# A helical minibinder against a HEPN domain

A phenylalanine sat in the middle of the site, flanked by nonpolar side chains, with a histidine and arginines toward the edges. It belonged to our target, a MAE-28990/MAE-18760-like HEPN domain-containing protein from Alphaproteobacteria.

The target sequence: MALTVAQLSSQIEADLDWRHAELAVFRDLLTRDAGTGIRRRVLFRGAWAILYAHYEGFCKYSLQLMAEFLQGLPDCASLPHSTFLFVHDKSMRQAKSMATAEAYEFFRVTVEALRQAPPPVGIVETKSNLWPDLLQNILSDLDLQSYDVVPSPVLIKTLVARRNDIAHGQKVFIKDLTYYREYEDATSALMYELALAIVDRASKY

The starting binder, 74 residues long: MKSLKLSELKGTKEEFADVMVAATVAELEKARGDPASEEFVLKLGRHFIRFYGFSEEDVAEIERRALEEFERLR

Every structure and binding effect here was computed, and only experiments could confirm them. Each mutant carried swaps in the binder and was compared with the working design, the best one up to that point.

## The rim and the central patch

We began with K10Y+V41E. Loop residue K10 made a backbone hydrogen bond to target T100, while V41, in helix 2, grazed target F107, V111 and R115. Predicted affinity was lower, and no reliable binding pose emerged. A carboxylate beside nonpolar groups may have been costly, though either swap could have been responsible.

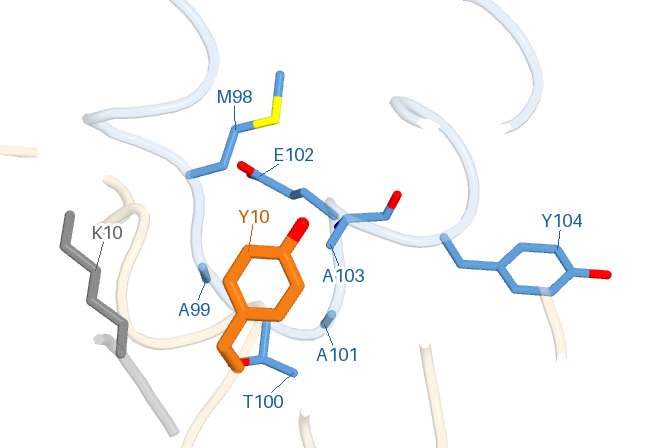
K10Y overlaid on the earlier pose near target T100, with the old side chain gray, the new one orange and target residues blue. These views use one predicted model apiece and draw its polar contacts as dashes; a bond that most other predictions lack is treated as absent in the text.

In K10E+E27L, the same lysine changed along with E27 of helix 1, which lay against target V111 and formed a salt bridge with target R108. The pair was computed to be unfavorable. Its placement was uncertain, but leucine could not have kept that salt bridge.

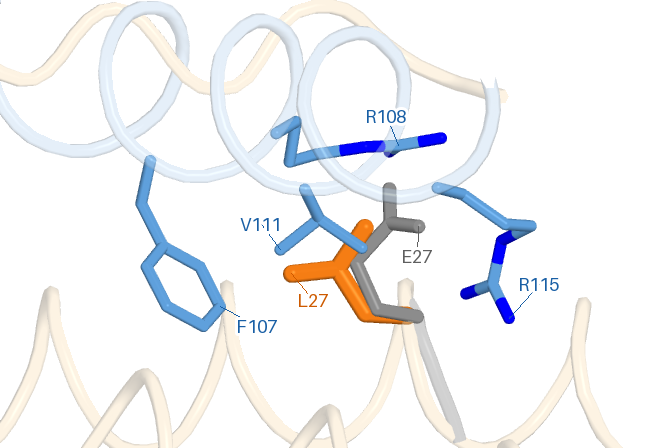
E27L overlaid on the earlier pose, with target F107, R108, V111 and R115.

L44K changed a helix 2 leucine nestled among target F84, F107, T110, V111 and L114. Predicted affinity decreased, and the binder had no dependable position. This largely greasy pocket probably offered little to compensate for burying a charge.

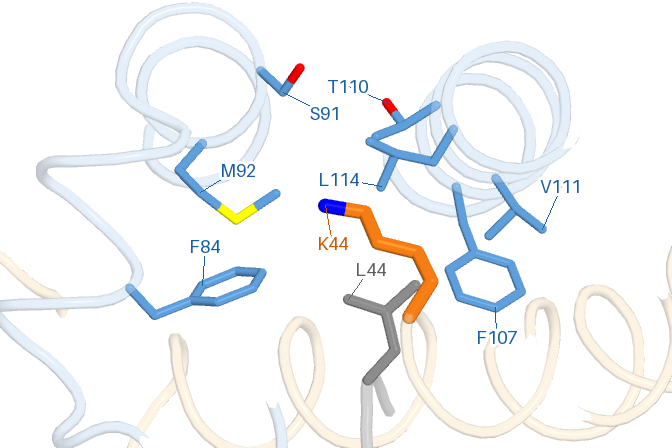
L44K among target F84, F107, T110, V111 and L114.

L44D+F51L altered that leucine together with F51, which rested on target A95 and K96. Predicted affinity was again lower, without a trustworthy pose. Aspartate plausibly suited the pocket no better than lysine, although the loss of the ring at 51 could also have mattered.

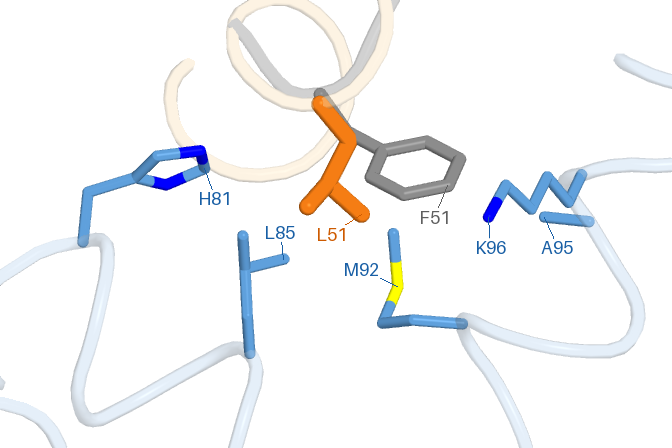
F51L overlaid on the earlier pose, near target M92, A95 and K96.

Next came M20I+R50D. M20 reached from helix 1 to target F107, and R50 from helix 2 to target H81. These swaps were computed to be unfavorable and left the docking unresolved. Both shortened a side chain, perhaps putting its partner out of reach.

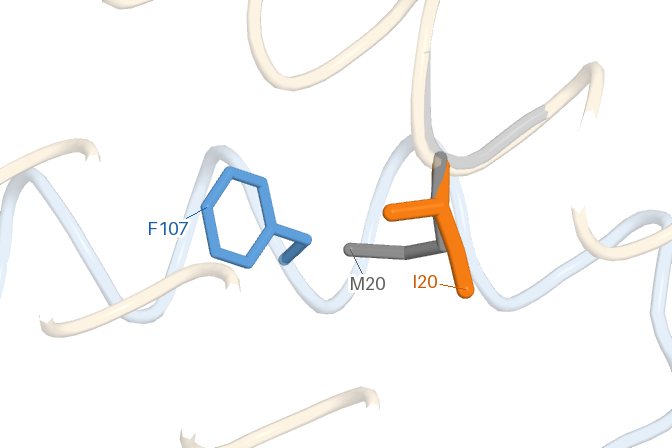
M20I overlaid on the earlier pose beside target F107.

## The N-terminal loop

S3M+L4I changed S3, which had no lasting target contact, and L4, which brushed target K96. Predicted affinity was much higher, and this became the working design. M3 now lay on target L85 and I4 on K96, while the binder's K10 gained contact with target S97, and its F40 with target R115. Added nonpolar packing may have secured the loop, though neither swap was tested alone.

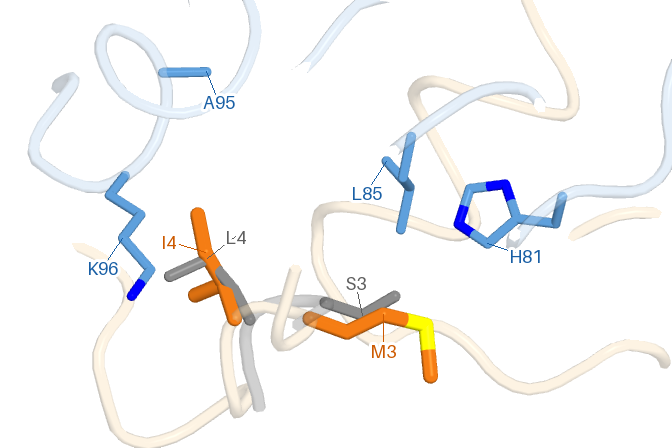
S3M+L4I with target H81, L85, A95 and K96.

## The aromatic face of helix 2

F40V replaced a ring that spanned target A77, L114 and R115. Predicted affinity decreased sharply, and no convincing complex formed. Valine was probably too small to cover that stretch.

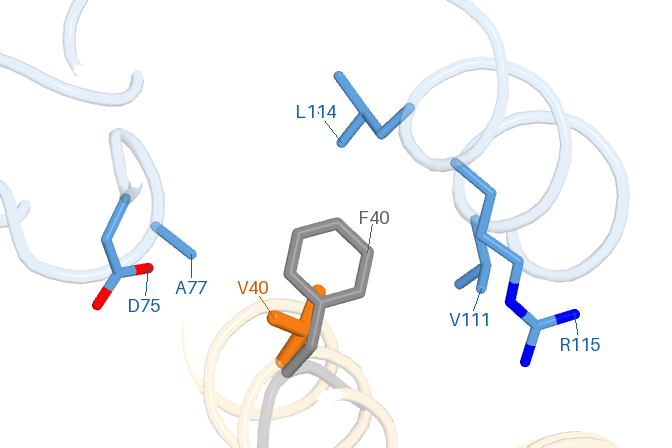
F40V near target A77, L114 and R115.

In H47S+Y52I, the original histidine hydrogen-bonded to target H81 and the backbone of A77 and L79, and also leaned on F84. The binder's Y52 only skimmed target A95, M98 and A103. The combination was computed to be strongly unfavorable, with no settled pose. Serine likely could not span the histidine's partners, but the isoleucine may have contributed.

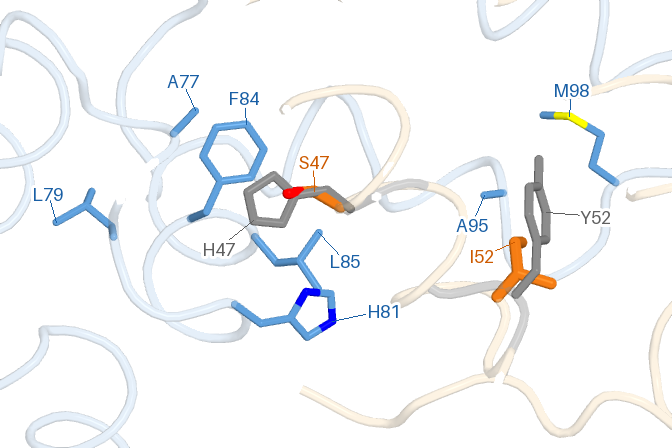
H47S+Y52I with target A77, L79, H81, F84, A95 and M98.

H47Y+F51D paired another swap of that histidine with one at F51, by then lying against target L85, M92, A95 and K96. Predicted affinity was far lower, and the arrangement was uncertain. Tyrosine may have misfit the hydrogen-bonding site, while aspartate would have brought charge to a mostly nonpolar surface.

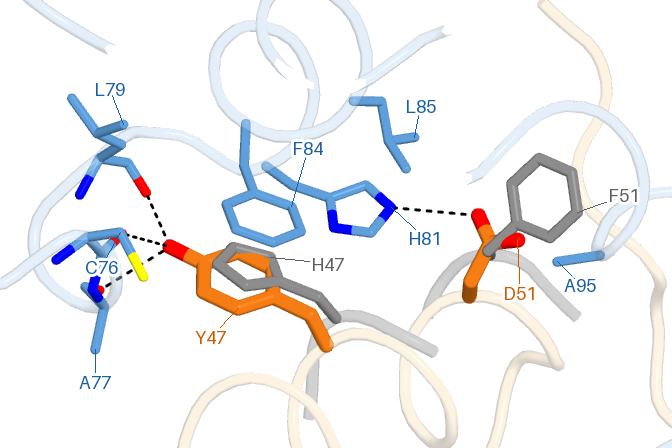
H47Y+F51D near target A77, H81, F84, L85 and A95.

E15D+F48W involved E15, in helix 1 and scarcely touching target T100, and F48, seated on target M92, F106, F107 and T110. Predicted affinity decreased. The binder was modelled in a different pose, with W48 against target L16, H20, S188, M191 and Y192, and D15 making no steady contact. Tryptophan may have been too bulky for the original pocket.

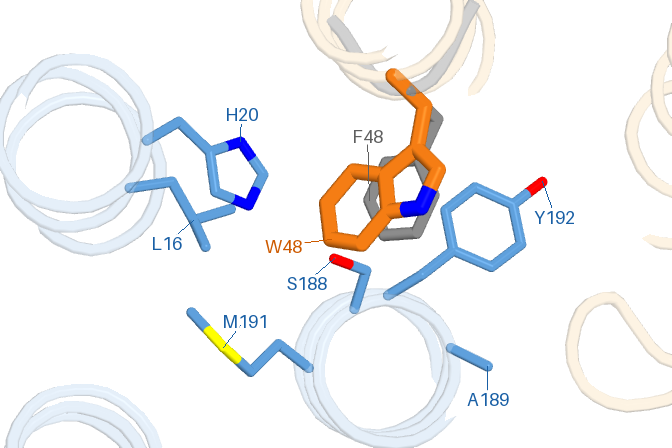
F48W with the old binder laid onto the new pose, near target L16, H20, S188, M191 and Y192.

A26Y+H47M changed a helix 1 alanine next to target R108, plus the histidine bonded to target A77, L79 and H81. This mutant was computed to be highly unfavorable and could not be placed reliably. Methionine lacked the ring's hydrogen-bonding nitrogens, and tyrosine may have crowded R108.

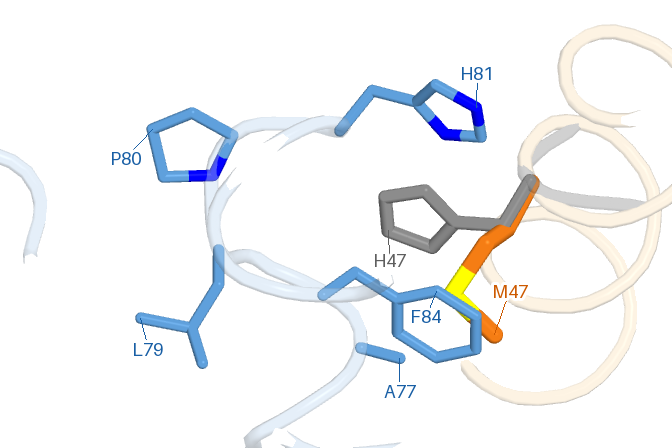
H47M overlaid on the earlier pose, with target A77, L79, H81 and F84.

Y52F removed the hydroxyl from the ring that skimmed target A95, M98 and A103. Predicted affinity increased, and the swap joined the working design. F52 packed against target M98, suggesting that this nonpolar corner preferred a ring without a polar tip.

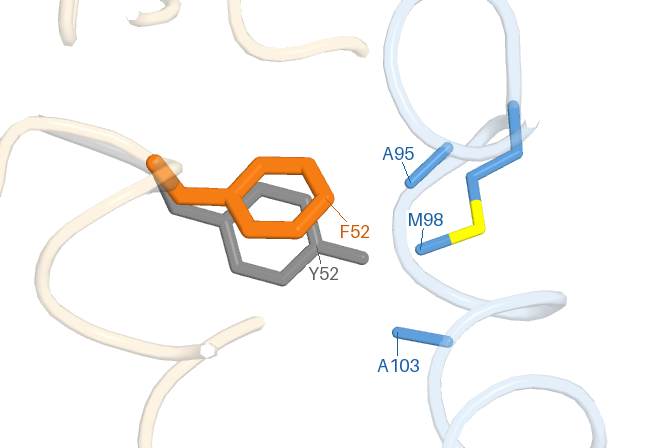
Y52F beside target A95, M98 and A103.

F40N+L44T changed neighbors on helix 2: the ring on target A77, L114 and R115, and the leucine on target F84, F107, V111 and L114. Predicted affinity was much lower. N40 merely grazed target D75 and A77, and T44 retained only V111. The smaller, polar side chains apparently left the patch poorly filled.

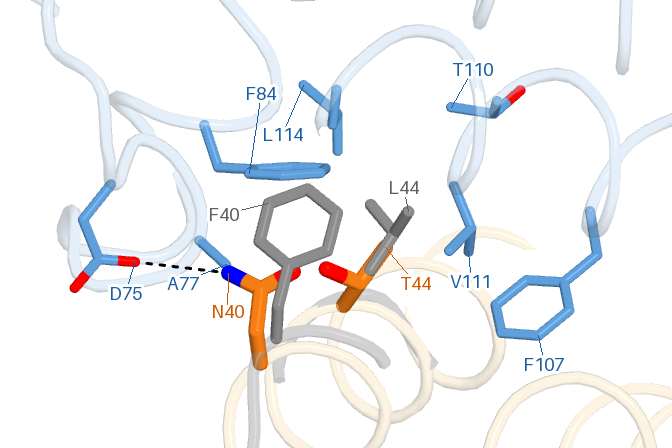
F40N+L44T with target D75, A77, F84, F107, V111 and L114.

With L44Q+F48I, that leucine changed alongside the ring on target M92, F106, F107 and T110. Predicted affinity decreased steeply. Q44 kept only target L114, and I48 no longer reached M92. The binder's M1, M20 and F40 also lost target R93, F107 and A77, respectively, so a poorer central fit seemed to loosen the wider interface.

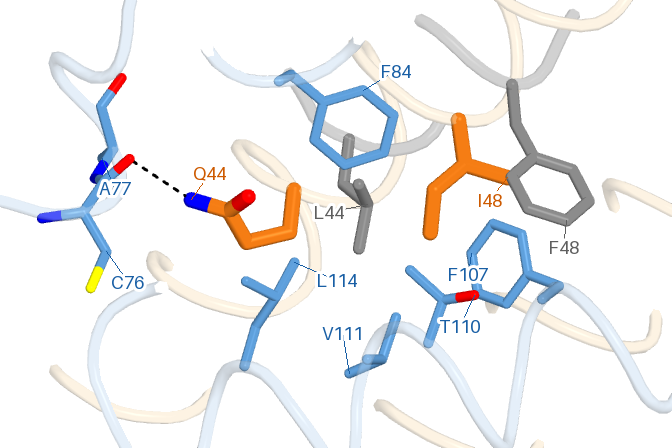
L44Q+F48I among target F84, F107, T110, V111 and L114.

## The loop and both helices

L6P altered a loop residue with no stable target contact. It was computed to be unfavorable. P6 made no steady contact either, but the binder's F48 lost target T110. Proline may have constrained the loop, though the contacts gave no clear explanation.

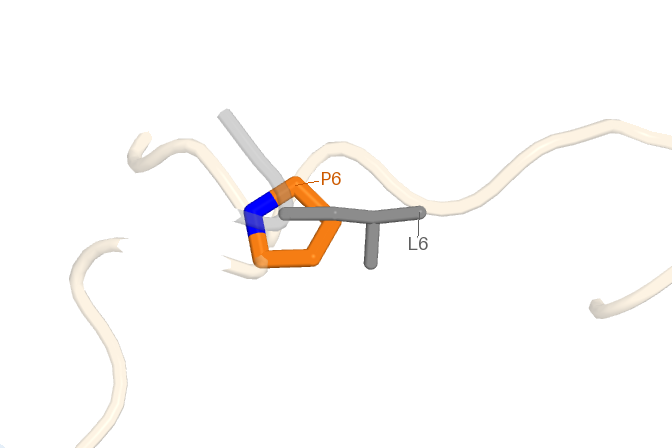
L6P, with no target residue close enough to be drawn.

M3D+V21I changed M3, by now only lightly touching target H81 and L85, and V21, a helix 1 residue with no persistent target contact. Predicted affinity was higher, making this the working design. D3 hydrogen-bonded to target H81, while I21 still had no steady partner. The binder's S37 gained a backbone hydrogen bond to target R115, and its F16 lost target A103. The new polar contacts may have helped, but the two swaps were not separated.

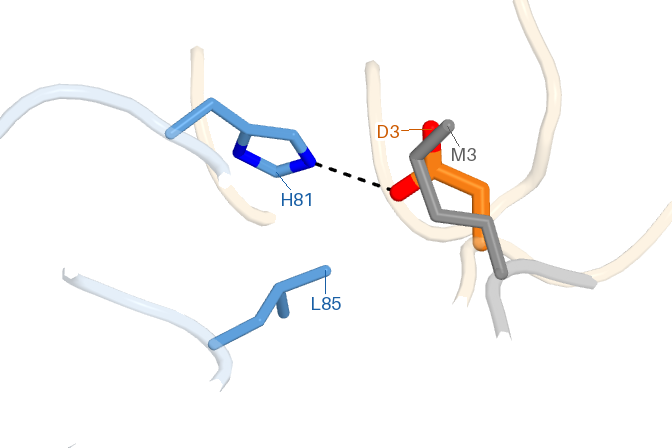
M3D beside target H81 and L85.

In F16Q+F40Y, the helix 1 ring had covered target A99 and T100, and the helix 2 ring target A77, V111 and R115. Predicted affinity was far lower, with no credible pose. Both swaps added polarity, which may have disrupted packing at opposite ends of the site.

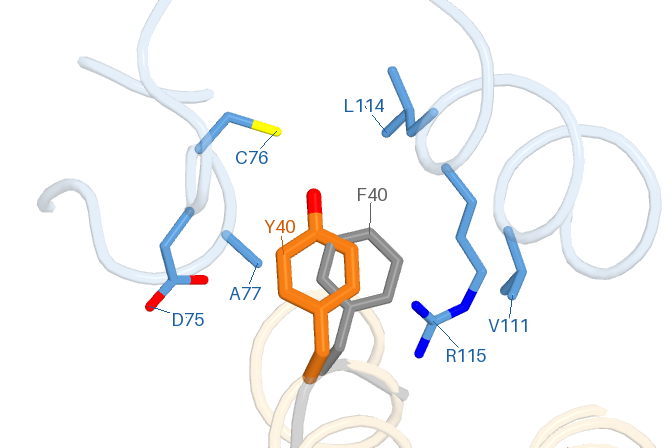
F40Y overlaid on the earlier pose, near target A77, V111, L114 and R115.

E15Q+G45Y changed residues at the margins of contact, E15 near target T100 and G45, in helix 2, near target F107. The pair was computed to be strongly unfavorable, and its binding geometry was unresolved. A tyrosine probably had little room where glycine had been, although the lost charge at 15 could not be excluded.

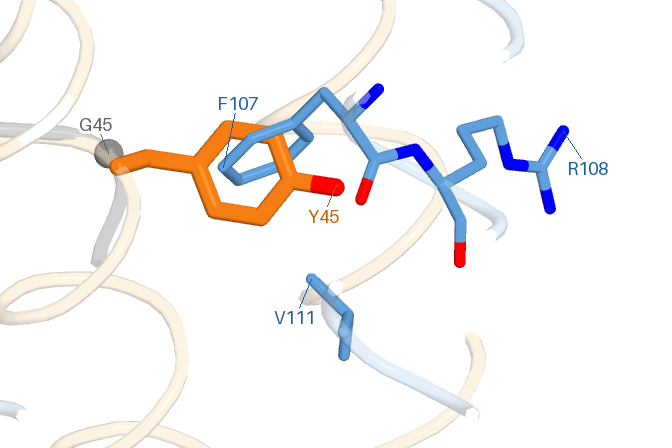
G45Y overlaid on the earlier pose, with target F107, R108 and V111.

## The whole interface

The best design carried S3D+L4I+V21I+Y52F. Its interface was modelled with confidence, and its predicted affinity was much higher than at the start.

The final sequence: MKDIKLSELKGTKEEFADVMIAATVAELEKARGDPASEEFVLKLGRHFIRFFGFSEEDVAEIERRALEEFERLR

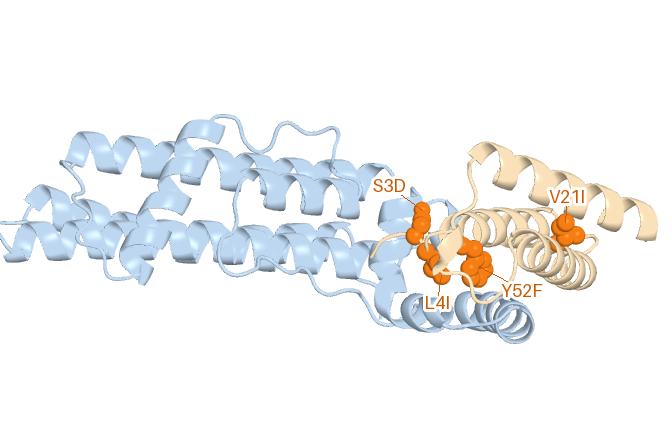
The final complex, with the target pale blue, the binder pale orange and side chains that differ from the start as orange spheres.

The predictions favored a closely fitted nonpolar face on binder helix 2: leucine at 44 among target F84, F107, V111 and L114, and phenylalanines at 40, 48, 51 and 52. They also favored keeping histidine at 47, bonded to target H81 and the nearby backbone. On helix 1, the best design retained F16, M20 and the salt bridge from E27 to target R108. Support for many of these positions came only from paired swaps.

The gains came at the edges, with isoleucine at binder position 4 against target K96, aspartate at 3 beside target H81, and a hydroxyl-free ring at 52. The predictions argued against charged or polar groups at 44, shrinking the ring at 40 and proline at 6, and more tentatively against extra bulk at 45 or 48.